# Designing a minibinder against a TlpA family protein disulfide reductase

Our target was a TlpA family protein disulfide reductase from an Elusimicrobiota bacterium.

Target sequence: MKSFPVRRPLSLLTVLLGTALWTACGSNSNGRPAEAPSRRAERAVPSGDENRAPGFSLLDTQGKTVALADFKGQVVFIDFWATWCPPCRMSMPLVEKLHAAYQGKPVQVLGLNLDEDPDDVRKFVAKKQTPYPVLLAGNSDISSAYGVGGIPHFVLIDQEGRVAGVWPGFASGMDKEWRAAIDKLLGV

Starting binder: MSEREKKRKEAEKEFRKFLEYLKEFLEENEDREDVKELIENGPDEVRARYSRRGSDGKSYTIEMNAKLDDNDDEIRIKFYARKYKIR

Structure prediction before any mutation:
């Protein structure tokens, strides 16, 4: 009787779940919470001249050059994202609502996309009909200049070009925080 | 229910949504030669890793994370992703 059926493969998902269930080795004191400081520190902005937002001049998905300096006098909200980023897709409807909420006001929403292939971005934006400008940042050093580690990453820039807020990652309720910060800058 | 318990329950609901999304994402990519890992570090943190080939011909690892951000003032789940280039 031929009896060596080799089971291919043990699902990585099954193995991982099984491992997680057996690791009851006391408290998880080894696990560090995120190195991130308190929630308030995530919104902190450097004071004075050291909080000037890094400049950029990038092509949008239609080949138009867009620079941060074009928006002097306006509040700028930046969403750093990529097409390969599932959490970015979770936050995108909220950024679209933010854009809609401030139409006609001196507030500009920009998506700075980190994909290296512009065609992937153009296809995505066309399919989604993204209502605000998407800039091609994937072959630049702009994300590192803004201190972007993981995405999505959100930055608020005031009317004078200074960083007024930073939100690493996405969490529920951030859209209310974005609106409150924008309204404060507008004086409302 | 206390304000903290209410925030915790909301964060757990979002965590379950992310897990469902992540499971669908992993199932959609199951036939690839990618390495897929799902690492649960207790009830409050999950990572998923997979590799895929970029348009430049290089392999990349994408790491997706959901983690409870619990401090004196707030409880919420944070979501983010990173891409690592591996030749």
């Amino acid at each position: 009787m031929k009896s060596f059926p080799v089971r291919r493969p043990l699902s990585l998902l099954t193995v991982l779940l099984g491992t997680a269930l057996w690791t009851a080795c006391g408290s998880n004191s080894n696990g560090r919470p995120a190195e991130a400081p308190s929630r308030r520190a995530e919104r902190a902005v450097p004071s004075g001249d050291e909080n000037r937002a890094p400049g950029f001049s990038l092509l949008d998905t239609q080949g138009k050059t867009v620079a941060l300096a074009d928006f002097k006098g306006q509040v700028v909200f930046i969403d750093f994202w990529a097409t390969w980023c599932p959490p970015c897709r979770m936050s995108m409807p909220l950024v679209e609502k933010l854009h809609a909420a401030y139409q006609g006001k001196p507030v500009q929403v920009l998506g700075l996309n980190l994909d290296e292939d512009p065609d992937d971005v153009r296809k995505f934006v066309a399919k989604k009909q993204t209502p605000y400008p998407v800039l091609l940042a994937g072959n630049s050093d702009i994300s590192s200049a803004y201190g972007v580690g993981g995405i999505p990453h959100f930055v608020l820039i005031d009317q004078e070009g200074r960083v007024a807020g930073v939100w690493p990652g996405f969490a529920s309720g951030m859209d209310k925080e974005w609106r409150a910060a924008i309204d404060k800058l507008l004086g409302v | 229910m206390s304000e903290r318990e209410k925030k915790r329950k909301e964060a757990e609901k979002e965590f379950r949504k992310f897990l469902e999304y992540l499971k669908e994402f992993l199932e959609e990519n199951e036939d690839r030669e990618d390495v897929k890992e799902l690492i649960e570090n207790g009830p409050d943190e999950v990572r998923a890793r997979y590799s895929r080939r970029g348009s430049d011909g290089k392999s990349y690892t994408i790491e997706m994370n959901a983690k409870l951000d619990d401090n004196d003032d707030e409880i919420r789940i944070k979501f983010y992703a990173r891409k690592y280039k591996i030749r």

Every structure and outcome here was computed, and none was tested in the laboratory.

## 1. E40Q

We began in the binder's first strand with E40Q, which made no real difference to the score. Neither the glutamate nor the glutamine held a lasting contact with the target, so the charge apparently had little to do there. The binder shifted, and its S55 lost a hydrogen bond to target D117. The starting design remained the parent, our best design so far.

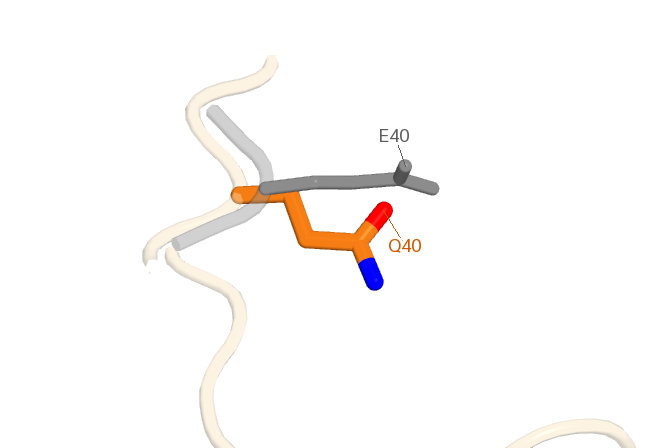
E40Q, with the old side chain in gray overlaid on the new pose and the new one in orange; target residues, blue in close-ups, were too distant to draw. In every panel, a dashed line is a polar contact in that particular model; a bond that most other predictions lack is treated as absent in the text.

## 2. Y21F

Y21F, in the first helix, left predicted binding about the same. The tyrosine had rested against target P86; in a shifted pose, the phenylalanine reached target R89 and M90 as well. The hydroxyl seemed dispensable, but the broader contact earned nothing, and we kept tyrosine.

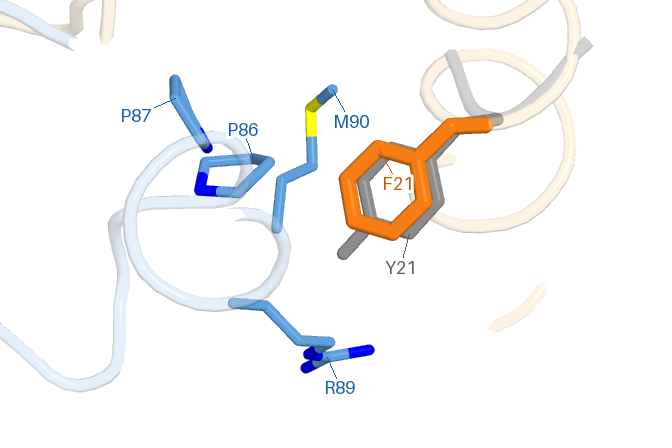
Y21F, overlaid in the new pose, with target P86, P87, R89 and M90.

## 3. K83R

In the fourth strand, K83R scored level with the parent. Arginine lay against target W84, as lysine had, and added a salt bridge to target E116. Meanwhile the binder moved, and its R82 left target G149. A new salt bridge was evidently no guarantee of progress, and the mutation was set aside.

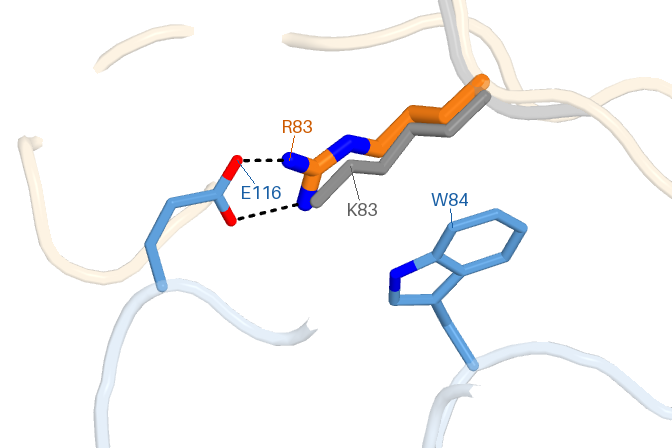
K83R, overlaid in the new pose, beside target W84 and E116.

## 4. N41I

With N41I, in the first strand, the modelled interaction got stronger. Asparagine had found no regular partner. Isoleucine nestled against F4, L17 and A20 in the target's N-terminal segment, and its backbone hydrogen-bonded to that of target K2. A branched, nonpolar side chain suits both a strand and such greasy neighbours, which plausibly explained the gain.

The pose changed too. Binder A11 and E12 met target W22, and binder F15 met target G18, while binder Y21, S55 and R82 let go of target P86, D117 and G149, respectively. This variant became the parent.

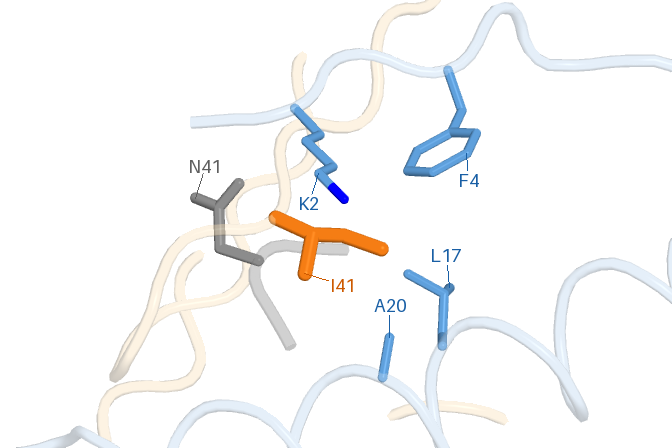
N41I, overlaid in the new pose, among target K2, F4, L17 and A20.

## 5. R8S

R8S, early in the binder's first helix, was expected neither to help nor to hurt. The long arginine had leaned on target W22, whereas serine only grazed target C25. Binder A11 also left W22, and binder E30 lost its packing and salt bridge with the target's own R8. Those contacts seemed to count for little. The parent stood.

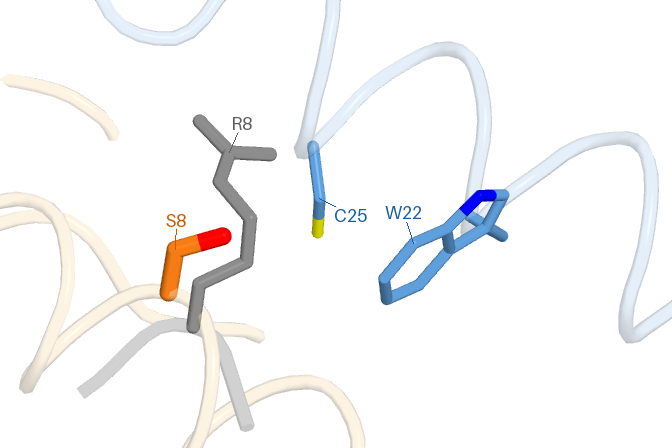
R8S with target W22 and C25.

## 6. Y21R

The Y21R variant was predicted to bind more weakly. In this parent, the tyrosine lay against target R89 and M90; arginine retained only M90. The pose shifted, the first helix lost contacts with target W22 and G18, and binder D56 approached the like-charged target E116.

Since phenylalanine had been tolerated earlier, the likely reading was that this site preferred an aromatic ring to a positive charge near target R89. Tyrosine stayed.

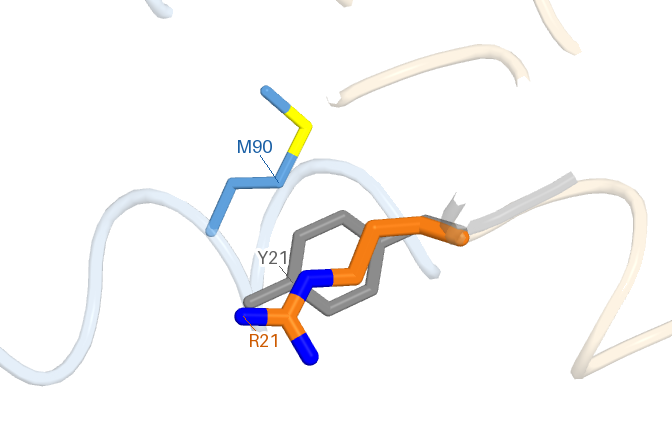
Y21R, overlaid in the new pose, next to target M90.

## 7. D44E

Lengthening an acidic loop residue with D44E left the modelled interaction essentially unchanged. Aspartate had brushed target L21 and C25, and glutamate brushed only L21, so neither engaged the target firmly. Binder A11 and E30 again parted from target W22 and R8 at no evident cost. We did not carry this forward.

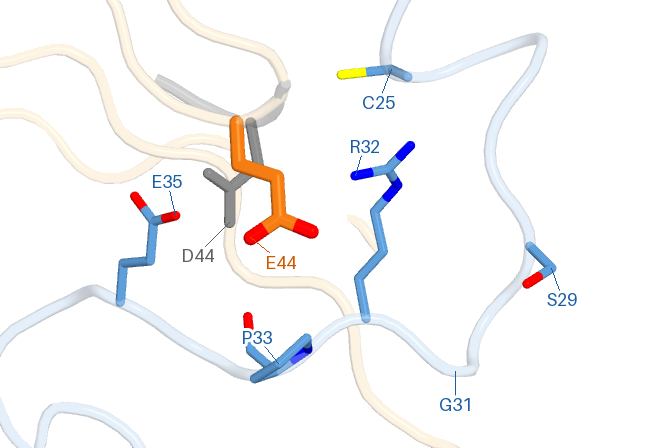
D44E with target C25, S29, G31, R32, P33 and E35.

## 8. E45Y

E45Y, in the second strand, was neither superior nor inferior by the score. Glutamate had sat against target M1, while tyrosine merely skimmed target L21, apparently finding nowhere to bury its ring. Binder R82 regained target G149, and binder E30 lost target R8. The parent was retained.

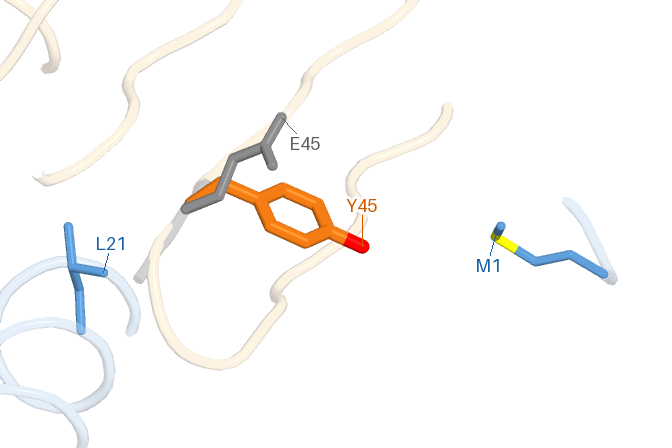
E45Y near target M1 and L21.

## 9. E14V

Back in the first helix, E14V was expected to hurt. Both side chains sat against target S172, but binder L26 lost target L10, and binder E45 lost target M1. The local contacts offered no clear explanation. Valine is a poorer helix former and cannot make the side-chain hydrogen bond to S172 available to glutamate, so either might have mattered. We kept glutamate.

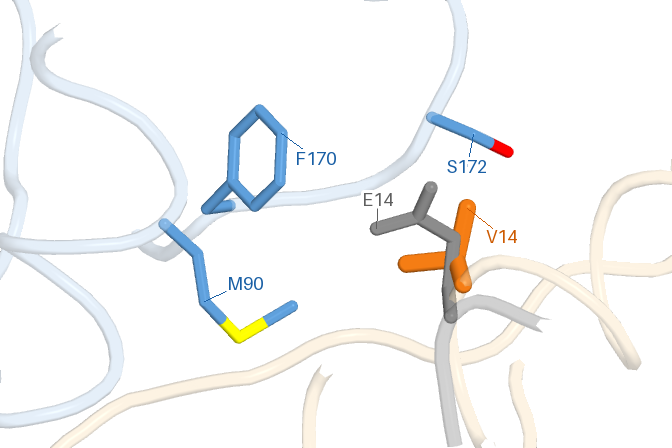
E14V beside target M90, F170 and S172.

## 10. K83T

K83T, in the fourth strand, was inferior by the score. Threonine still touched target W84. Binder R52 gained contact with W84 and a salt bridge to target E116, and binder S55 reached target D117, while binder L26 and E30 lost target L10 and R8.

Lysine and arginine had performed alike, so a long, positive side chain probably suited this spot, between an aromatic ring and an acid, better than a short, neutral one. Lysine stayed.

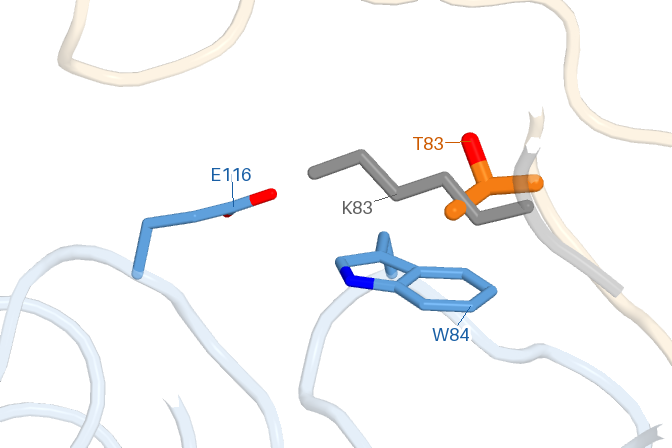
K83T with target W84 and E116.

## 11. E74P

When E74P was introduced into the fourth strand, the modelled interaction got weaker. Glutamate had only grazed target R40, and proline made no persistent contact. The binder shifted: its F15 left target G18 and L21, and its L19 left target T14, although its Y21 and R82 gained target P86 and G150. Proline restricts the backbone and lacks an amide hydrogen, so it may have distorted the strand. The variant was dropped.

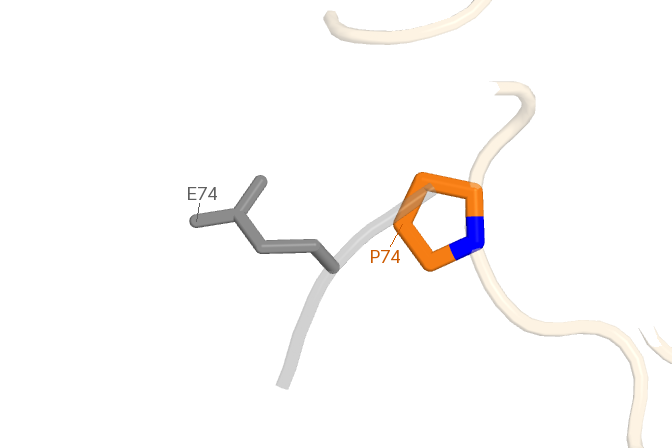
E74P, overlaid in the new pose, with no target residue near enough to draw.

## 12. R82E

Reversing a charge in the same strand, R82E had no appreciable effect on predicted binding. Arginine had lightly touched target W84, G149 and G150, and glutamate settled against G150. The position seemed indifferent to the sign of its charge, and the parent was unchanged.

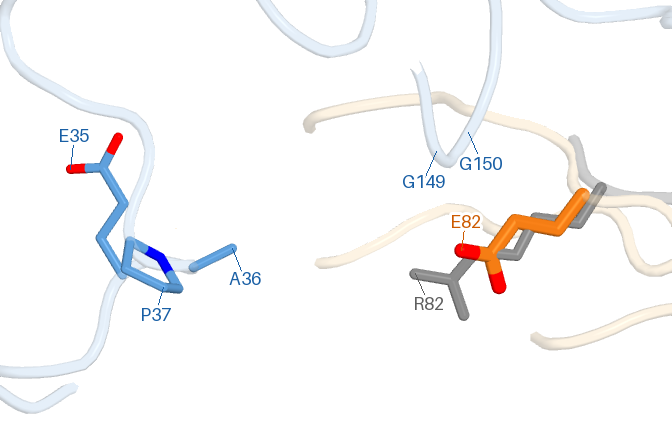
R82E with target E35, A36, P37, G149 and G150.

## 13. R52M

The R52M variant, altered in the second strand, was predicted to bind more tightly. Neither residue kept a contact with the target. Elsewhere, binder Y21 returned to target P86, while binder E30 and I39 lost target R8 and L13. The benefit was presumably indirect, perhaps through better seating of the first helix, but the contacts did not settle it. This became the parent, carrying N41I and R52M.

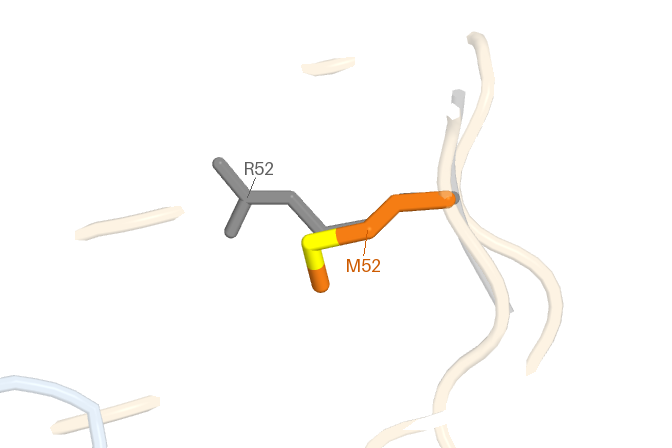
R52M, with no target residue within drawing distance.

## 14. K83R

On the new parent, K83R again scored about even. As before, arginine preserved the contact with target W84 and added a salt bridge to target E116. This time binder D44 lost a salt bridge to target R32, and binder R47 came away from target M1. Gains and losses may have cancelled, and we stayed with lysine.

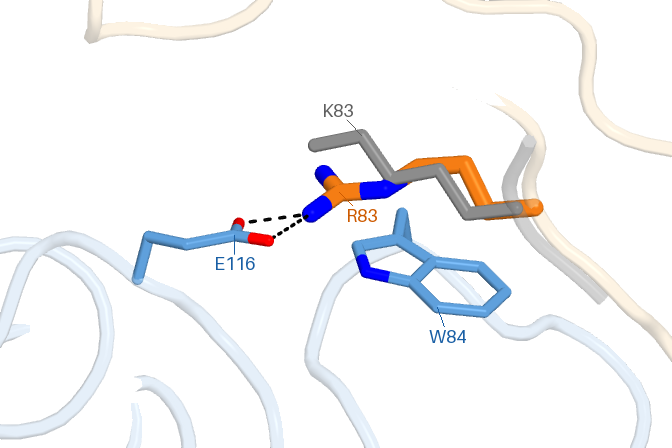
K83R alongside target W84 and E116.

## 15. E40Q

E40Q also came round again, and predicted binding held steady. By now this glutamate lay against target M1 and S3 and hydrogen-bonded to S3. Glutamine kept only M1, which binder R47 lost. Even with partners available, the glutamate appeared to contribute little. The parent stood.

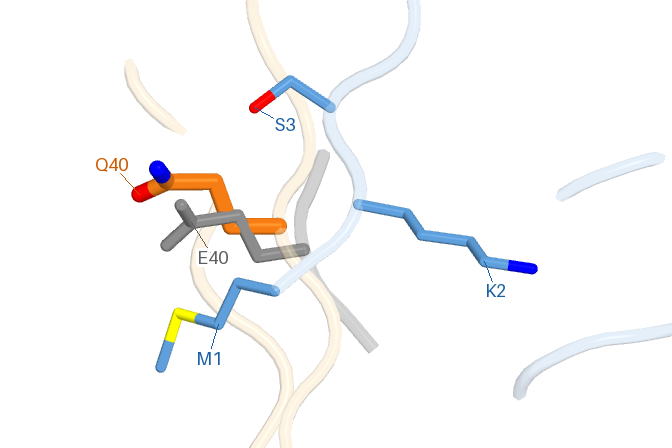
E40Q with target M1, K2 and S3.

## 16. F79Y

Adding a hydroxyl in the fourth strand, F79Y gave a variant that was inferior by the score. Both rings sat among target P87, M90 and F170, and both residues made a backbone hydrogen bond with F170. Binder M64 gained target P87, but binder L26 and I39 lost target L10 and V6, and binder E40 lost its hydrogen bond to target S3.

A plausible cause was the cost of placing an unpartnered polar group in a nonpolar patch. We kept phenylalanine.

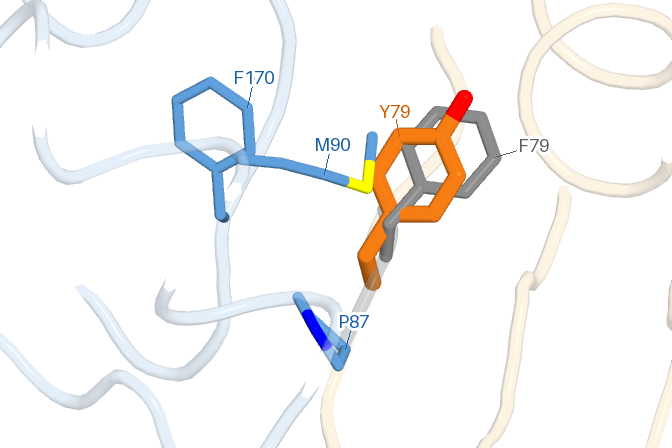
F79Y, overlaid in the new pose, among target P87, M90 and F170.

## 17. L38I

In the first strand, L38I left the score much where it was. Leucine had rested on target S3, and its isomer only brushed that serine. Loosening this contact between a nonpolar side chain and a small polar one seemed to cost nothing. The mutation was not kept.

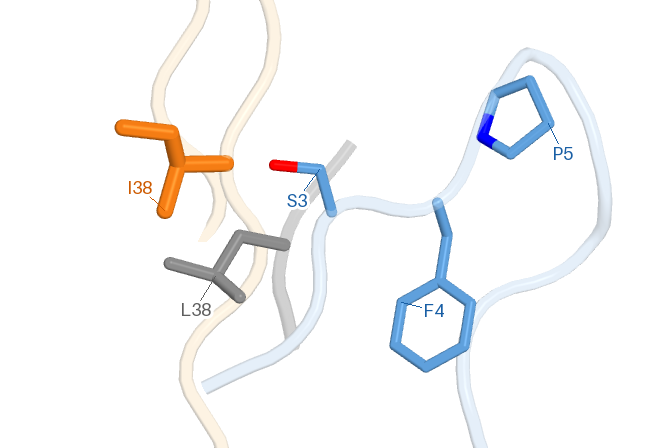
L38I near target S3, F4 and P5.

## 18. L38V

At the same position, L38V was superior by the score. Valine gave up leucine's contact with target S3 and found no other. The pose shifted, binder L26 left target L10, and binder I39 lost both its contact with target V6 and its backbone hydrogen bond to target F4.

These losses did not explain the gain. Valine favours strands, but so does isoleucine, which had made no difference, so smaller size may have mattered. We kept L38V.

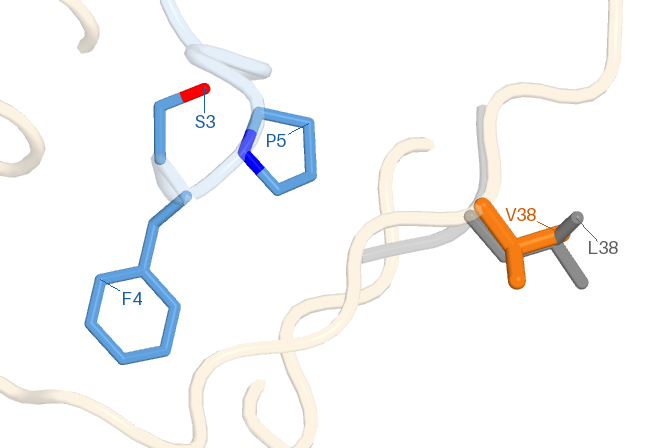
L38V near target S3, F4 and P5.

## The final design and what the target asked of it

The best design combined L38V, N41I and R52M. It was far superior to the start by the score, and its interface was predicted with confidence.

Final binder: MSEREKKRKEAEKEFRKFLEYLKEFLEENEDREDVKEVIEIGPDEVRARYSMRGSDGKSYTIEMNAKLDDNDDEIRIKFYARKYKIR

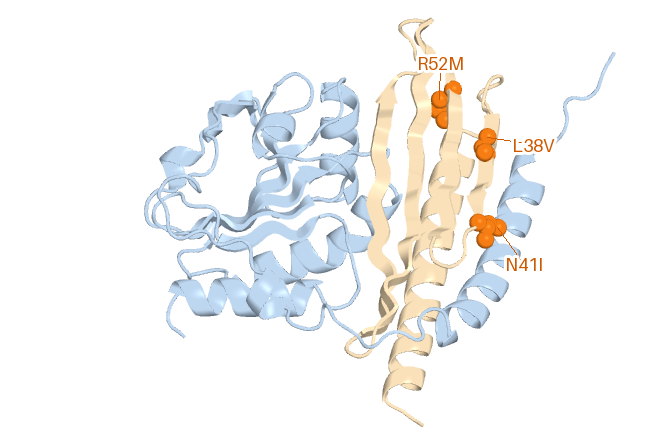
The final complex, with the target in pale blue, the binder in pale orange and the side chains changed from the start as orange spheres.

So what did the predictions favour? At the centre was the binder's fourth strand, with backbone hydrogen bonds from F79 to target F170 and from A81 to target I151. Position 79 did better with a plain aromatic ring against target P87, M90 and F170, and position 83 with a long, positive side chain against target W84. Along that strand, binder K78 lay on target G169, while binder R76 touched target A171, hydrogen-bonded to the backbone of target S172 and formed a salt bridge with target E177.

Nonpolar contacts surrounded this strand. Binder I62 and M64 covered target W84 and P86, and the first helix presented F18, Y21 and F25 to the target surface formed by P86, P87, R89 and M90. Either tyrosine or phenylalanine served at position 21. Acids completed that face, with binder E14 against target M90 and S172, and binder E24 and E28 paired with target R89. Many of these positions were never varied, so their roles rested on the modelled structure alone.

The gains came from nonpolar residues at binder positions 38, 41 and 52, yet none was among the final interface contacts. Nor was the target's N-terminal segment, whose contacts had come and gone, making it a doubtful anchor. The predictions favoured keeping those substitutions while avoiding valine at binder position 14, arginine at 21, proline at 74, tyrosine at 79 and threonine at 83.